The target is a FERM domain-containing protein from a Bacteroidota bacterium, and the surface the binder covers is built mostly from helices. Greasy side chains form much of that surface, with acidic, basic and polar groups set among them, and a strand and a loop add a few more contacts at the side. A binder here has to bury oily groups against oily ones while answering the charges nearby. The binder is a nanobody, a single antibody domain that reaches its target mainly through three loops, called CDR1, CDR2 and CDR3. Every structure and every ranking below is computed, the effect of each mutation being judged from how a structure prediction model rates the interface; nothing has been measured.

Target sequence: MVTHSKDFEAEVRQGWFSVRRFVKDHHGKRPDLTAVLLLIGLNEVSHASESPSKEEIVDLIHVGTCTSLSIGEHYVLKQKDNQDWPHFELDKPLPSFESMRTQETYLKYYVIQYFKSKHYISDND

Starting nanobody sequence: EVQLVESGGGLVQAGESLRLSCAASGSLFGVLAMGWYRQPPGKQREGVAAIFSDGSTEYAESVKGRFAISKANAKNTVYLQMNSLRPEDTAVYYCKVRDLPGSYWGQGTQVTVSS

Predicted starting complex, target first:
């Protein structure tokens, strides 16, 4: 069961604030985690619909989730299909989490690493 | 591993009702949507109804007003209430659960509506 240290939680809290500020500055609203995952998915799928259906939004959130977790090597981009849609495979098992909050913090950590890797936020934010 | 268990299928007369249930077990990361699909004899699988994490719903035109999807959040369970059933509703009904990193399908439950 994964529990997080106080230092890890503080790091995620600070980085998450920076992610939310970046998104607010560029998109006008402070996002929740699901909205950020959607934005990551939109960033990774170059020809996503301008007015995606609810089903397409769920698909984009899956892409955003897998892209973020691939930084931790949990998912590996296998290939893109003939519509340029990325397909991931689970490679490293995900940890068992004590709670939904612990799981959310873990995912936020990798979202933060994604934003750092794209130079949207500073490595020391 | 996540497992989906459908129940509630069977043989009924036209005009009657059935209620399908689908319970998800195992570790889910964060359920975004749950839904029902069906495959009529000799046809491709088609969407029937979906319920999203915000509580909103979507239905195929052919079932609007007759079918109602609902969920029990605490149990990760989705239901399909099927009223005024018609022979055209005969199909294998499949549950689908869409989690943050991926989706899961049930094995299917047969619904047969006789005239």
């Amino acid at each position: 069961m994964v529990t997080h240290s106080k230092d890890f939680e503080a790091e995620v809290r600070q980085g998450w604030f920076s992610v939310r500020r970046f998104v607010k500055d560029h998109h006008g609203k402070r996002p929740d985690l699901t909205a950020v995952l959607l934005l990551i998915g939109l960033n990774e799928v170059s020809h996503a619909s301008e007015s995606p259906s609810k089903e397409e939004i769920v698909d984009l959130i899956h892409v955003g989730t897998c892209t973020s977790l691939s930084i931790g090597e949990h998912y590996v981009l296998k290939q893109k299909d003939n519509q340029d849609w990325p397909h991931f495979e689970l490679d490293k098992p995900l940890p068992s989490f004590e709670s939904m909050r612990t799981q959310e913090t873990y995912l936020k950590y990798y979202v933060i690493q994604y934003f750092k890797s794209k130079h949207y936020i500073s490595d020391n934010d | 591993e996540v497992q989906l268990v459908e129940s509630g299928g069977g043989l009924v007369q036209a005009g009657e009702s059935l209620r399908l249930s689908c319970a998800a077990s195992g570790s889910l990361f964060g359920v975004l949507a749950m839904g029902w699909y069906r495959q009529p004899p000799g046809k491709q699988r088609e969407g029937v109804a979906a319920i999203f994490s915000d509580g909103s719903t979507e239905y195929a035109e052919s079932v609007k007003g007759r079918f109602a999807i609902s969920k029990a959040n605490a149990k990760n369970t989705v239901y399909l209430q099927m009223n005024s059933l018609r022979p055209e509703d005969t199909a294998v009904y499949y549950c689908k659960v869409r989690d943050l990193p991926g989706s899961y399908w049930g094995q299917g439950t047969q619904v047969t509506v006789s005239s």

Residues are numbered sequentially along each chain as shown. On the target, Leu33, Thr34 and Leu37 lie in one helical stretch, and Lys54, Glu55, Val58, Asp59, Ile61, His62 and Thr65 in another. Met100, Gln103, Glu104 and Leu107 are also helical, Tyr75 is in a strand and Leu94 in a loop. The starting nanobody has no dependable predicted placement on this surface, so its contacts cannot be read.

The first variant carries P101T/G102P, two neighboring changes in CDR3 that move the proline one place along the loop. What the old Pro101 and Gly102 touch is unknown, for the reason just given. The variant ranks higher than the starting design and becomes the parent sequence. Now the backbone of binder Thr101 hydrogen-bonds to target His62, and binder Pro102 packs against target Tyr75. A flat ring beside a compact, greasy proline is a reasonable match, but the two mutations arrive together and neither can be credited alone.

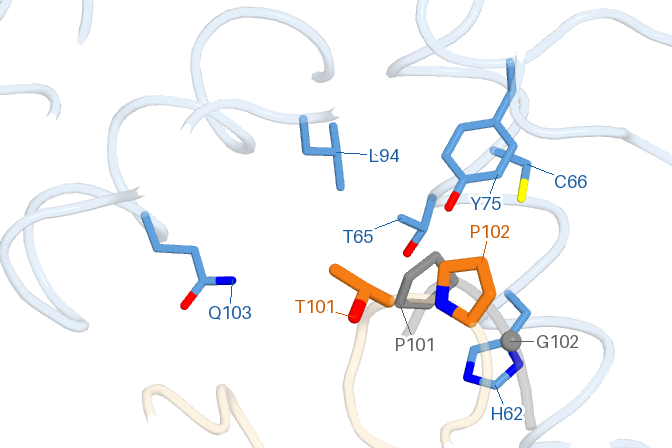
Close-up of P101T/G102P, with old side chains in gray, new ones in orange and target residues in blue, including His62 and Tyr75. The close-ups each come from a single predicted structure, whose polar contacts are dashed; some don't hold up in repeat predictions, and the text doesn't count them.

L100R changes one CDR3 residue. In the parent sequence, binder Leu100 rests against target Thr34 and Leu37, and its backbone hydrogen-bonds to target Thr65. The variant ranks far lower, so the parent sequence is kept. The prediction no longer settles on a placement, and Arg100 has no contacts that can be trusted. Probably a long, charged side chain is a poor substitute for an oily one beside Leu37.

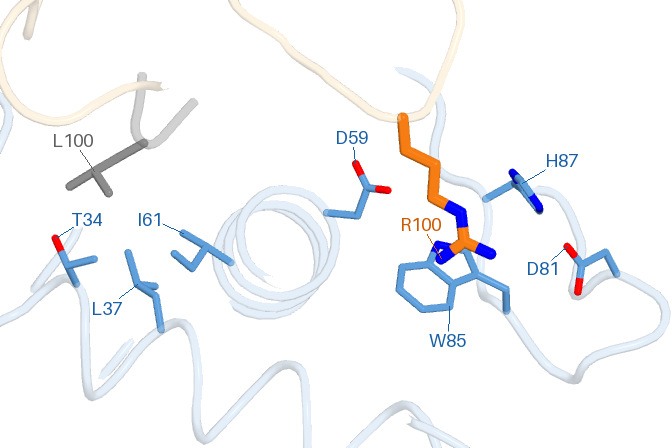
Close-up of L100R, the variant laid onto the earlier design's pose, near target Thr34, Leu37 and Asp59.

F29R/A33I alters CDR1 twice. Binder Phe29 lies against target Gln103, Glu104 and Leu107, while binder Ala33 only grazes target Val58. This is a far poorer predicted binder, and the parent sequence stands. Once more the modelled placement dissolves, leaving no new contacts to describe. Losing the aromatic ring at 29 may matter most, since Phe29 has much the larger contact, but the pairing leaves that unproven.

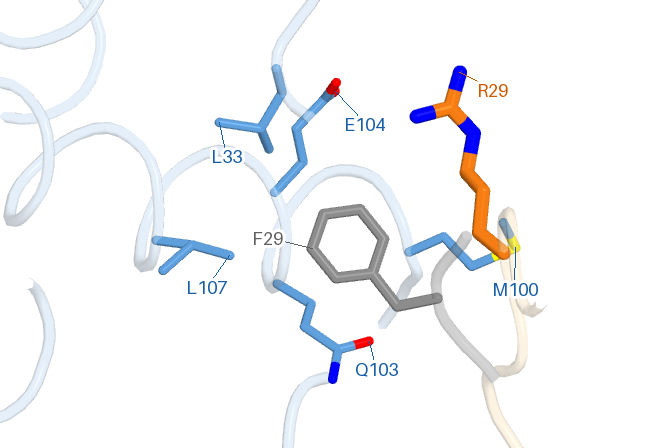
Close-up of F29R, the variant laid onto the earlier design's pose, near target Gln103, Glu104 and Leu107.

With S103Q, a small CDR3 residue becomes a longer, still polar one. Binder Ser103 makes only slight contact with target His62. The variant ranks lower, though not drastically, and the parent sequence stays. Gln103 of the binder does press more fully against His62, and binder Phe29 picks up target Met100. In exchange, the backbone hydrogen bond from binder Thr101 to His62 disappears. The likely reading is that the bulkier side chain crowds this spot and costs more than it adds.

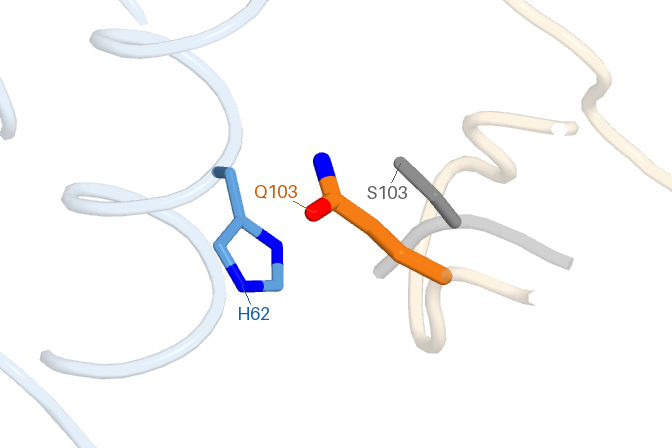
Close-up of S103Q beside target His62.

L32I swaps one greasy CDR1 residue for another with the same number of atoms. Binder Leu32 packs against target Val58 and Ile61. The variant ranks far lower than the parent sequence, which is retained, and no reliable placement remains. Since size and oiliness hardly change, shape is the probable issue: isoleucine branches closer to the backbone than leucine does.

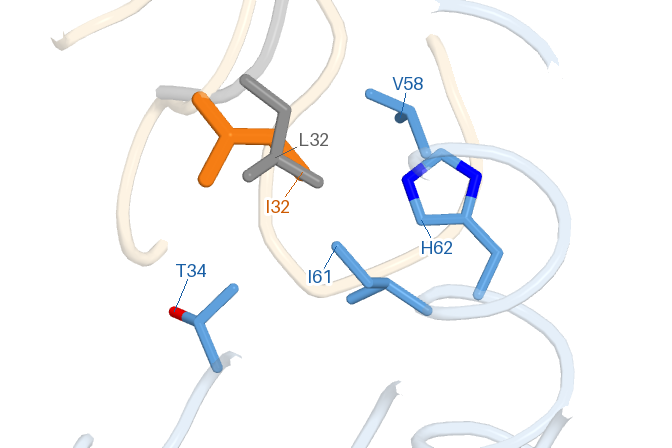
Close-up of L32I near target Val58 and Ile61.

G30I/L100Y/P102G touches both CDR1 and CDR3. Binder Gly30 has no lasting contact with the target. Binder Leu100 has the contacts already described, with Thr34, Leu37 and Thr65, and binder Pro102 sits on Tyr75. The result is a far better predicted binder, and it becomes the new parent sequence. Tyr100 now reaches target Leu33, Thr34, Leu37, Ile61, Thr65 and Leu107, adds a hydrogen bond to Thr34, and keeps the backbone hydrogen bond to Thr65. Ile30 lies on Glu104, Gly102 merely brushes His62, and binder Thr101 takes up the contact with Tyr75. Phe29 gains Leu94 but loses Glu104. Tyrosine's combination of a broad ring and a polar hydroxyl plausibly suits this mixed pocket, although the three mutations are not separated.

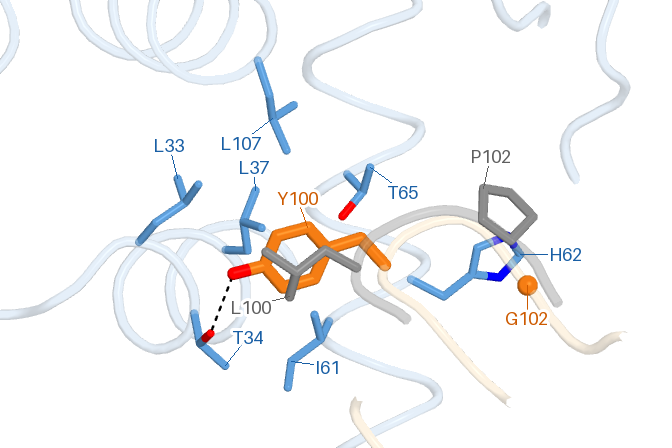
Close-up of L100Y/P102G near target Leu33, Thr34, Leu37, His62 and Leu107.

G102Y places a large aromatic residue in CDR3 where binder Gly102 has only a faint contact with target His62. The variant ranks lower, and the parent sequence carries on. Tyr102 touches His62 no more firmly than glycine did. Around it, binder Phe29 trades Leu107 for Phe97, binder Ile30 gains Met100, and the hold on target Lys54 passes from binder Ser56 to binder Glu58. The added bulk seems to earn nothing directly, while the neighbors shift.

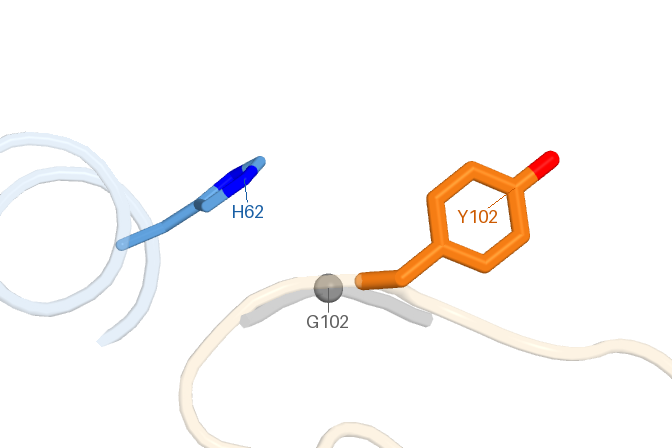
Close-up of G102Y beside target His62.

F29T/F52Y/G102P spreads across all three loops. Binder Phe29 packs against target Leu94, Gln103 and Leu107; binder Phe52, in CDR2, against Lys54 and Glu55; and Gly102 just meets His62. This variant is a far poorer predicted binder, and the parent sequence does not change. Thr29 keeps only Gln103, and Tyr52 keeps only Lys54. Pro102 does reach target Cys66 and Tyr75, but binder Tyr100 loses Thr65 and binder Thr101 loses Tyr75. Threonine is too small to cover what phenylalanine covers, which is a likely part of the drop, though not a proven cause.

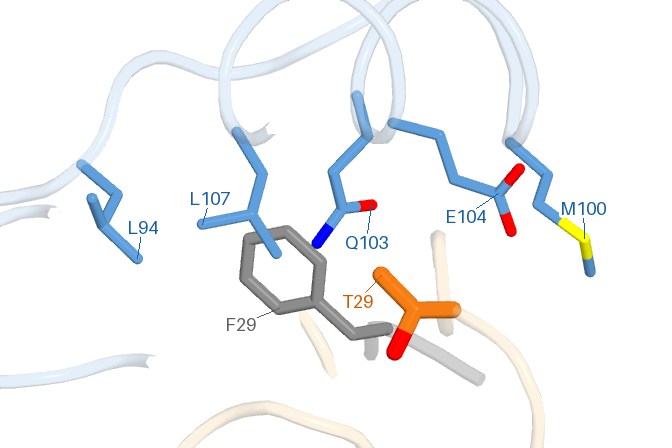
Close-up of F29T near target Leu94, Gln103, Glu104 and Leu107.

V31I/S103A pairs a slightly larger greasy residue in CDR1 with a less polar one in CDR3. In the parent sequence neither binder Val31 nor binder Ser103 holds a steady contact with the target. The variant ranks higher and becomes the parent sequence. Ile31 and Ala103 still make no steady contact, and binder Thr101 even gives up its packing on Tyr75. The contacts therefore do not explain the gain, and the pair cannot be split.

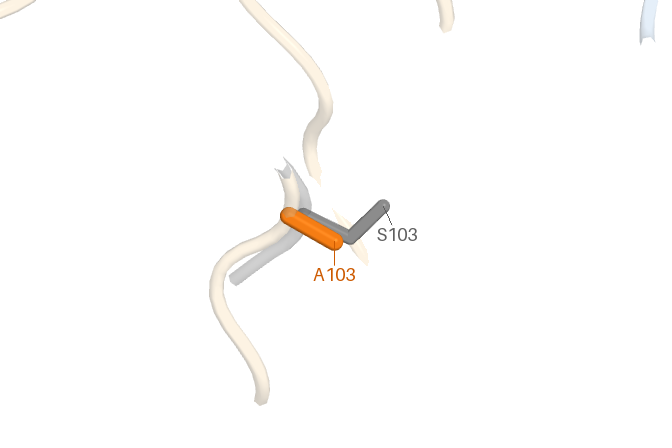
Close-up of S103A, with no target residue close enough to be drawn.

Y100R/T101Y changes two adjacent CDR3 residues. Binder Tyr100 has the broad set of contacts described earlier, from Leu33 to Leu107, and the backbone of binder Thr101 hydrogen-bonds to His62. The variant ranks far lower, leaving the parent sequence in place. Yet new contacts are plentiful. Arg100 forms a salt bridge with target Glu104 and keeps its hydrogen bond to Thr34, while Tyr101 packs against Thr65, Leu69, Leu94 and Gln103 and hydrogen-bonds to Gln103. What goes missing is the packing of residue 100 on Thr34, Ile61 and Leu107. One salt bridge probably does not repay the loss of a ring from a largely greasy pocket, but the change at 101 may share the blame.

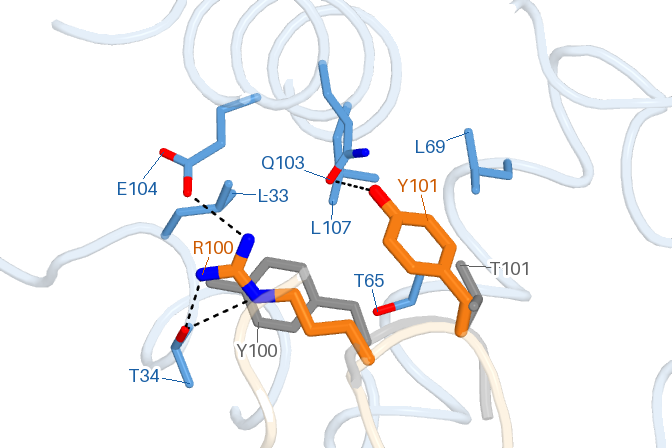
Close-up of Y100R/T101Y near target Leu33, Thr34, Thr65, Gln103 and Glu104.

S53L puts a greasy side chain into CDR2, where binder Ser53 has no steady contact with the target. On its own, this mutation gives a better predicted binder, and it joins the parent sequence. Leu53 has no steady contact either, so nothing at the interface accounts for the improvement.

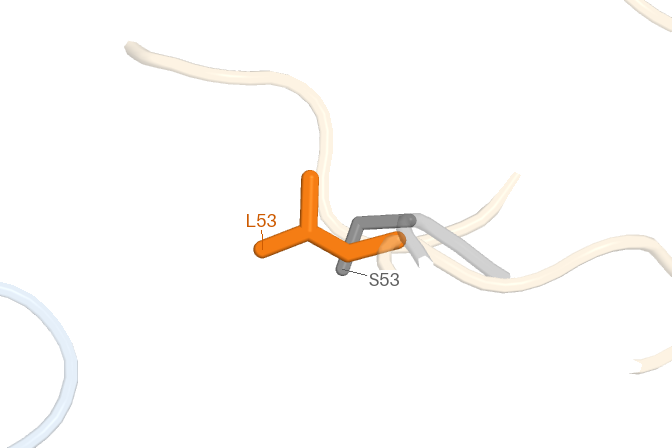
Close-up of S53L, with no target residue close enough to be drawn.

I30M/R98D/Y100A makes one change in CDR1 and two in CDR3. Binder Ile30 lightly touches target Thr34, Met100 and Glu104. Binder Arg98 forms salt bridges with Glu55 and Asp59 and lies on Val58. Tyr100 fills its pocket and hydrogen-bonds to Thr34, while its backbone bonds to His62 and Thr65. The variant ranks far lower, and the parent sequence remains. Met30 packs against Thr34, Asp98 rests on Val58 and His62, and Ala100 keeps only Thr65. An acid facing two acids, and a methyl group in place of a ring, are both plausible causes that cannot be weighed separately here.

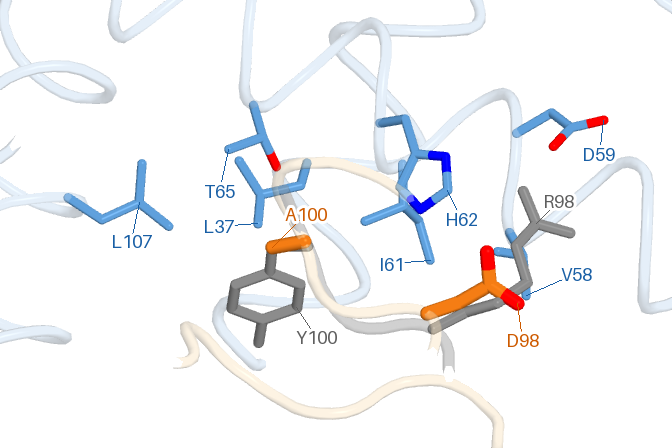
Close-up of Y100A/R98D near target Val58, Asp59, Ile61, His62 and Leu107.

L32V/T101W shortens one greasy residue and enlarges a small polar one. Binder Leu32 covers Val58 and Ile61, and binder Thr101 offers its backbone hydrogen bond to His62. This is a far poorer predicted binder, so the parent sequence is unchanged. Val32 keeps Val58 but loses Ile61. Trp101 packs against Thr65, Leu69 and Leu94 and hydrogen-bonds to Gln103, with its backbone now bonding to Tyr75 rather than His62. Binder Arg98 also loses its salt bridge with Glu55. The extra contacts at 101 evidently do not make up for the rest, though which loss weighs most is unclear.

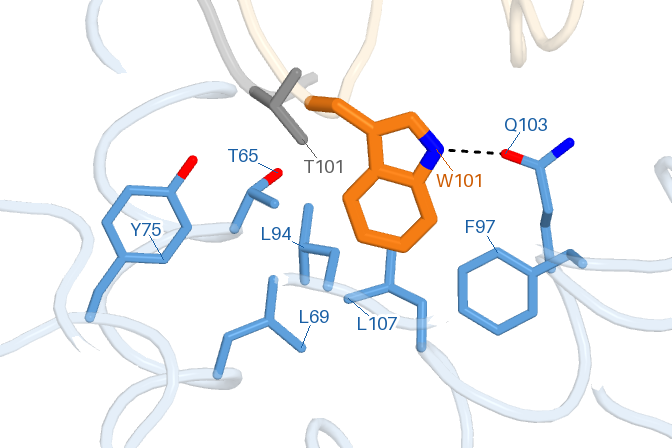
Close-up of T101W near target Thr65, Leu69, Tyr75, Leu94 and Gln103.

L32Q/R98Y alters two residues that meet the same target helix. Leu32 sits on Val58 and Ile61, and Arg98 pairs with Glu55 and Asp59 while also lying on Val58. The variant ranks far lower and the parent sequence holds. No dependable placement survives. Glutamine brings polarity to a greasy contact and tyrosine removes a positive charge from beside two acids; either could contribute.

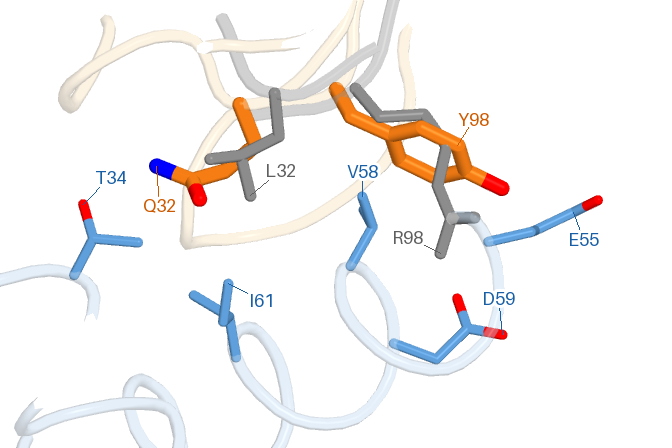
Close-up of L32Q/R98Y near target Glu55, Val58, Asp59 and Ile61.

L28A/L32T trims two CDR1 side chains. The backbone of binder Leu28 hydrogen-bonds to target Gln103, and Leu32 has its usual place on Val58 and Ile61. Against the parent sequence, which is kept, the variant ranks far lower. Ala28 only skims Met100 and Gln103, and Thr32 retains Val58 alone. Tyr100 loses its hydrogen bond to the backbone of Thr34 and its own backbone bond to Thr65. Smaller side chains probably leave the greasy surface less well covered, but the two changes remain tangled.

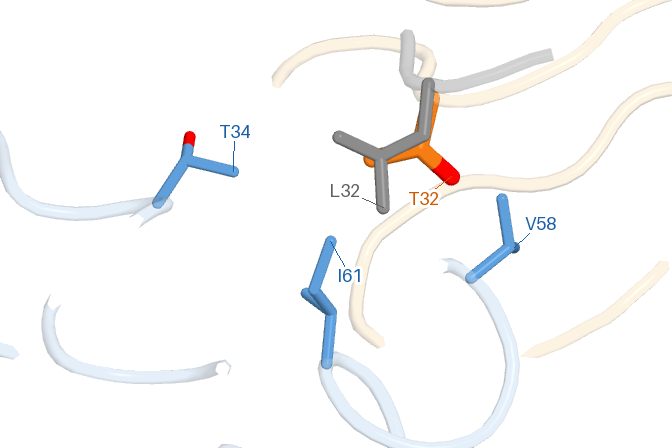
Close-up of L32T near target Thr34, Val58 and Ile61.

S27L/I30V/T101H combines two CDR1 changes with one in CDR3. Binder Ser27 skims Gln103, Ile30 touches Thr34, Met100 and Glu104 lightly, and the backbone of Thr101 bonds to His62. The variant is a far poorer predicted binder, and the parent sequence stays put. Leu27 makes faint contact with Phe97, Ser99, Met100 and Gln103, while Val30 loses Thr34. His101 keeps the bond to His62, adds one to Tyr75 and packs against Leu94. The one recorded loss elsewhere is the backbone bond from Tyr100 to Thr65, which seems too little to explain so large a drop.

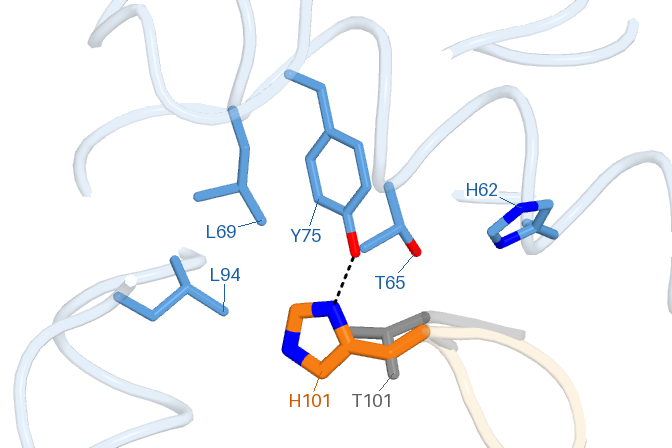
Close-up of T101H near target His62, Thr65, Tyr75 and Leu94.

L28I/Y100L reshapes one greasy residue in CDR1 and replaces the CDR3 tyrosine with leucine. Leu28 contributes its backbone bond to Gln103, and Tyr100 its wide packing and hydrogen bonds. The variant ranks far lower than the parent sequence, which is not replaced. Ile28 preserves the bond to Gln103, but Leu100 packs only against Leu37 and Thr65, and its backbone bonds only to His62. Leucine has neither the ring nor the hydroxyl, a likely reason for the lost contacts, with the change at 28 as a possible accomplice.

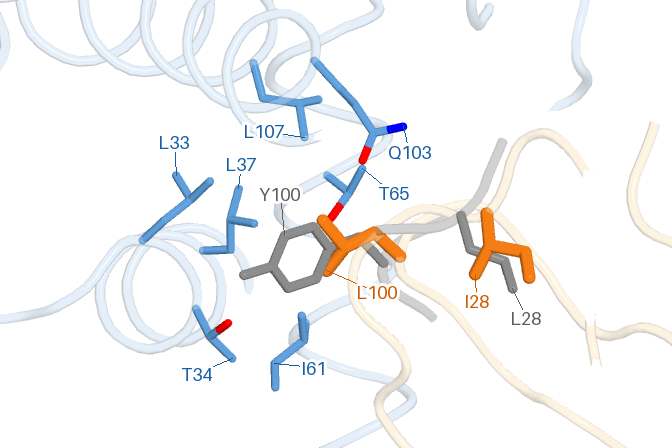
Close-up of Y100L/L28I near target Leu33, Thr34, Leu37, Thr65, Gln103 and Leu107.

The best design overall is therefore the parent sequence that S53L completed. It differs from the starting nanobody by G30I, V31I, S53L, L100Y, P101T and S103A, has glycine again at 102, and ranks far higher than the start, with a confidently predicted interface.

Final nanobody sequence: EVQLVESGGGLVQAGESLRLSCAASGSLFIILAMGWYRQPPGKQREGVAAIFLDGSTEYAESVKGRFAISKANAKNTVYLQMNSLRPEDTAVYYCKVRDYTGAYWGQGTQVTVSS

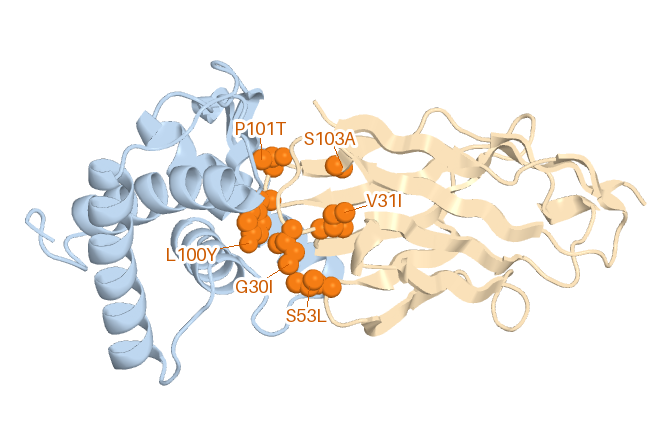
The whole final complex, with the target in pale blue, the binder in pale orange and the side chains that differ from the start as orange spheres.

What this target wants, so far as the predictions show, is a nanobody centered on CDR3 position 100. They favor tyrosine there, broad enough to meet Leu33, Leu37, Ile61 and Leu107 and polar enough to bond with Thr34. Arginine, alanine and leucine all appear in variants that rank far lower, although only the early exchange of leucine for arginine was tried alone. Position 32 wants leucine against Val58 and Ile61: isoleucine fails by itself, and valine, glutamine and threonine fail in company. Position 29 favors phenylalanine over Gln103, Glu104 and Leu107, and position 98 favors a positive charge facing Glu55 and Asp59, with both lessons resting on combined changes. In CDR2, Phe52 covers Lys54 and Glu55, and Asp54 forms a salt bridge with target Lys54, while binder Glu58 sits near Glu55, an unhelpful match of like charges that remains untested.

Near His62, the predictions favor restraint. Thr101 serves through its backbone, and larger residues there gain contacts yet appear only in variants that rank far lower. Glutamine at 103 and tyrosine at 102 each rank lower alone, whereas proline at 102 has mixed results in combinations. Avoid, then, putting charge into the greasy pocket, acid beside the acidic pair, or bulk near His62 merely to collect contacts. Leucine at 53 helps without touching the target, as does the pair at 31 and 103, a reminder that a list of contacts does not explain everything a prediction rewards.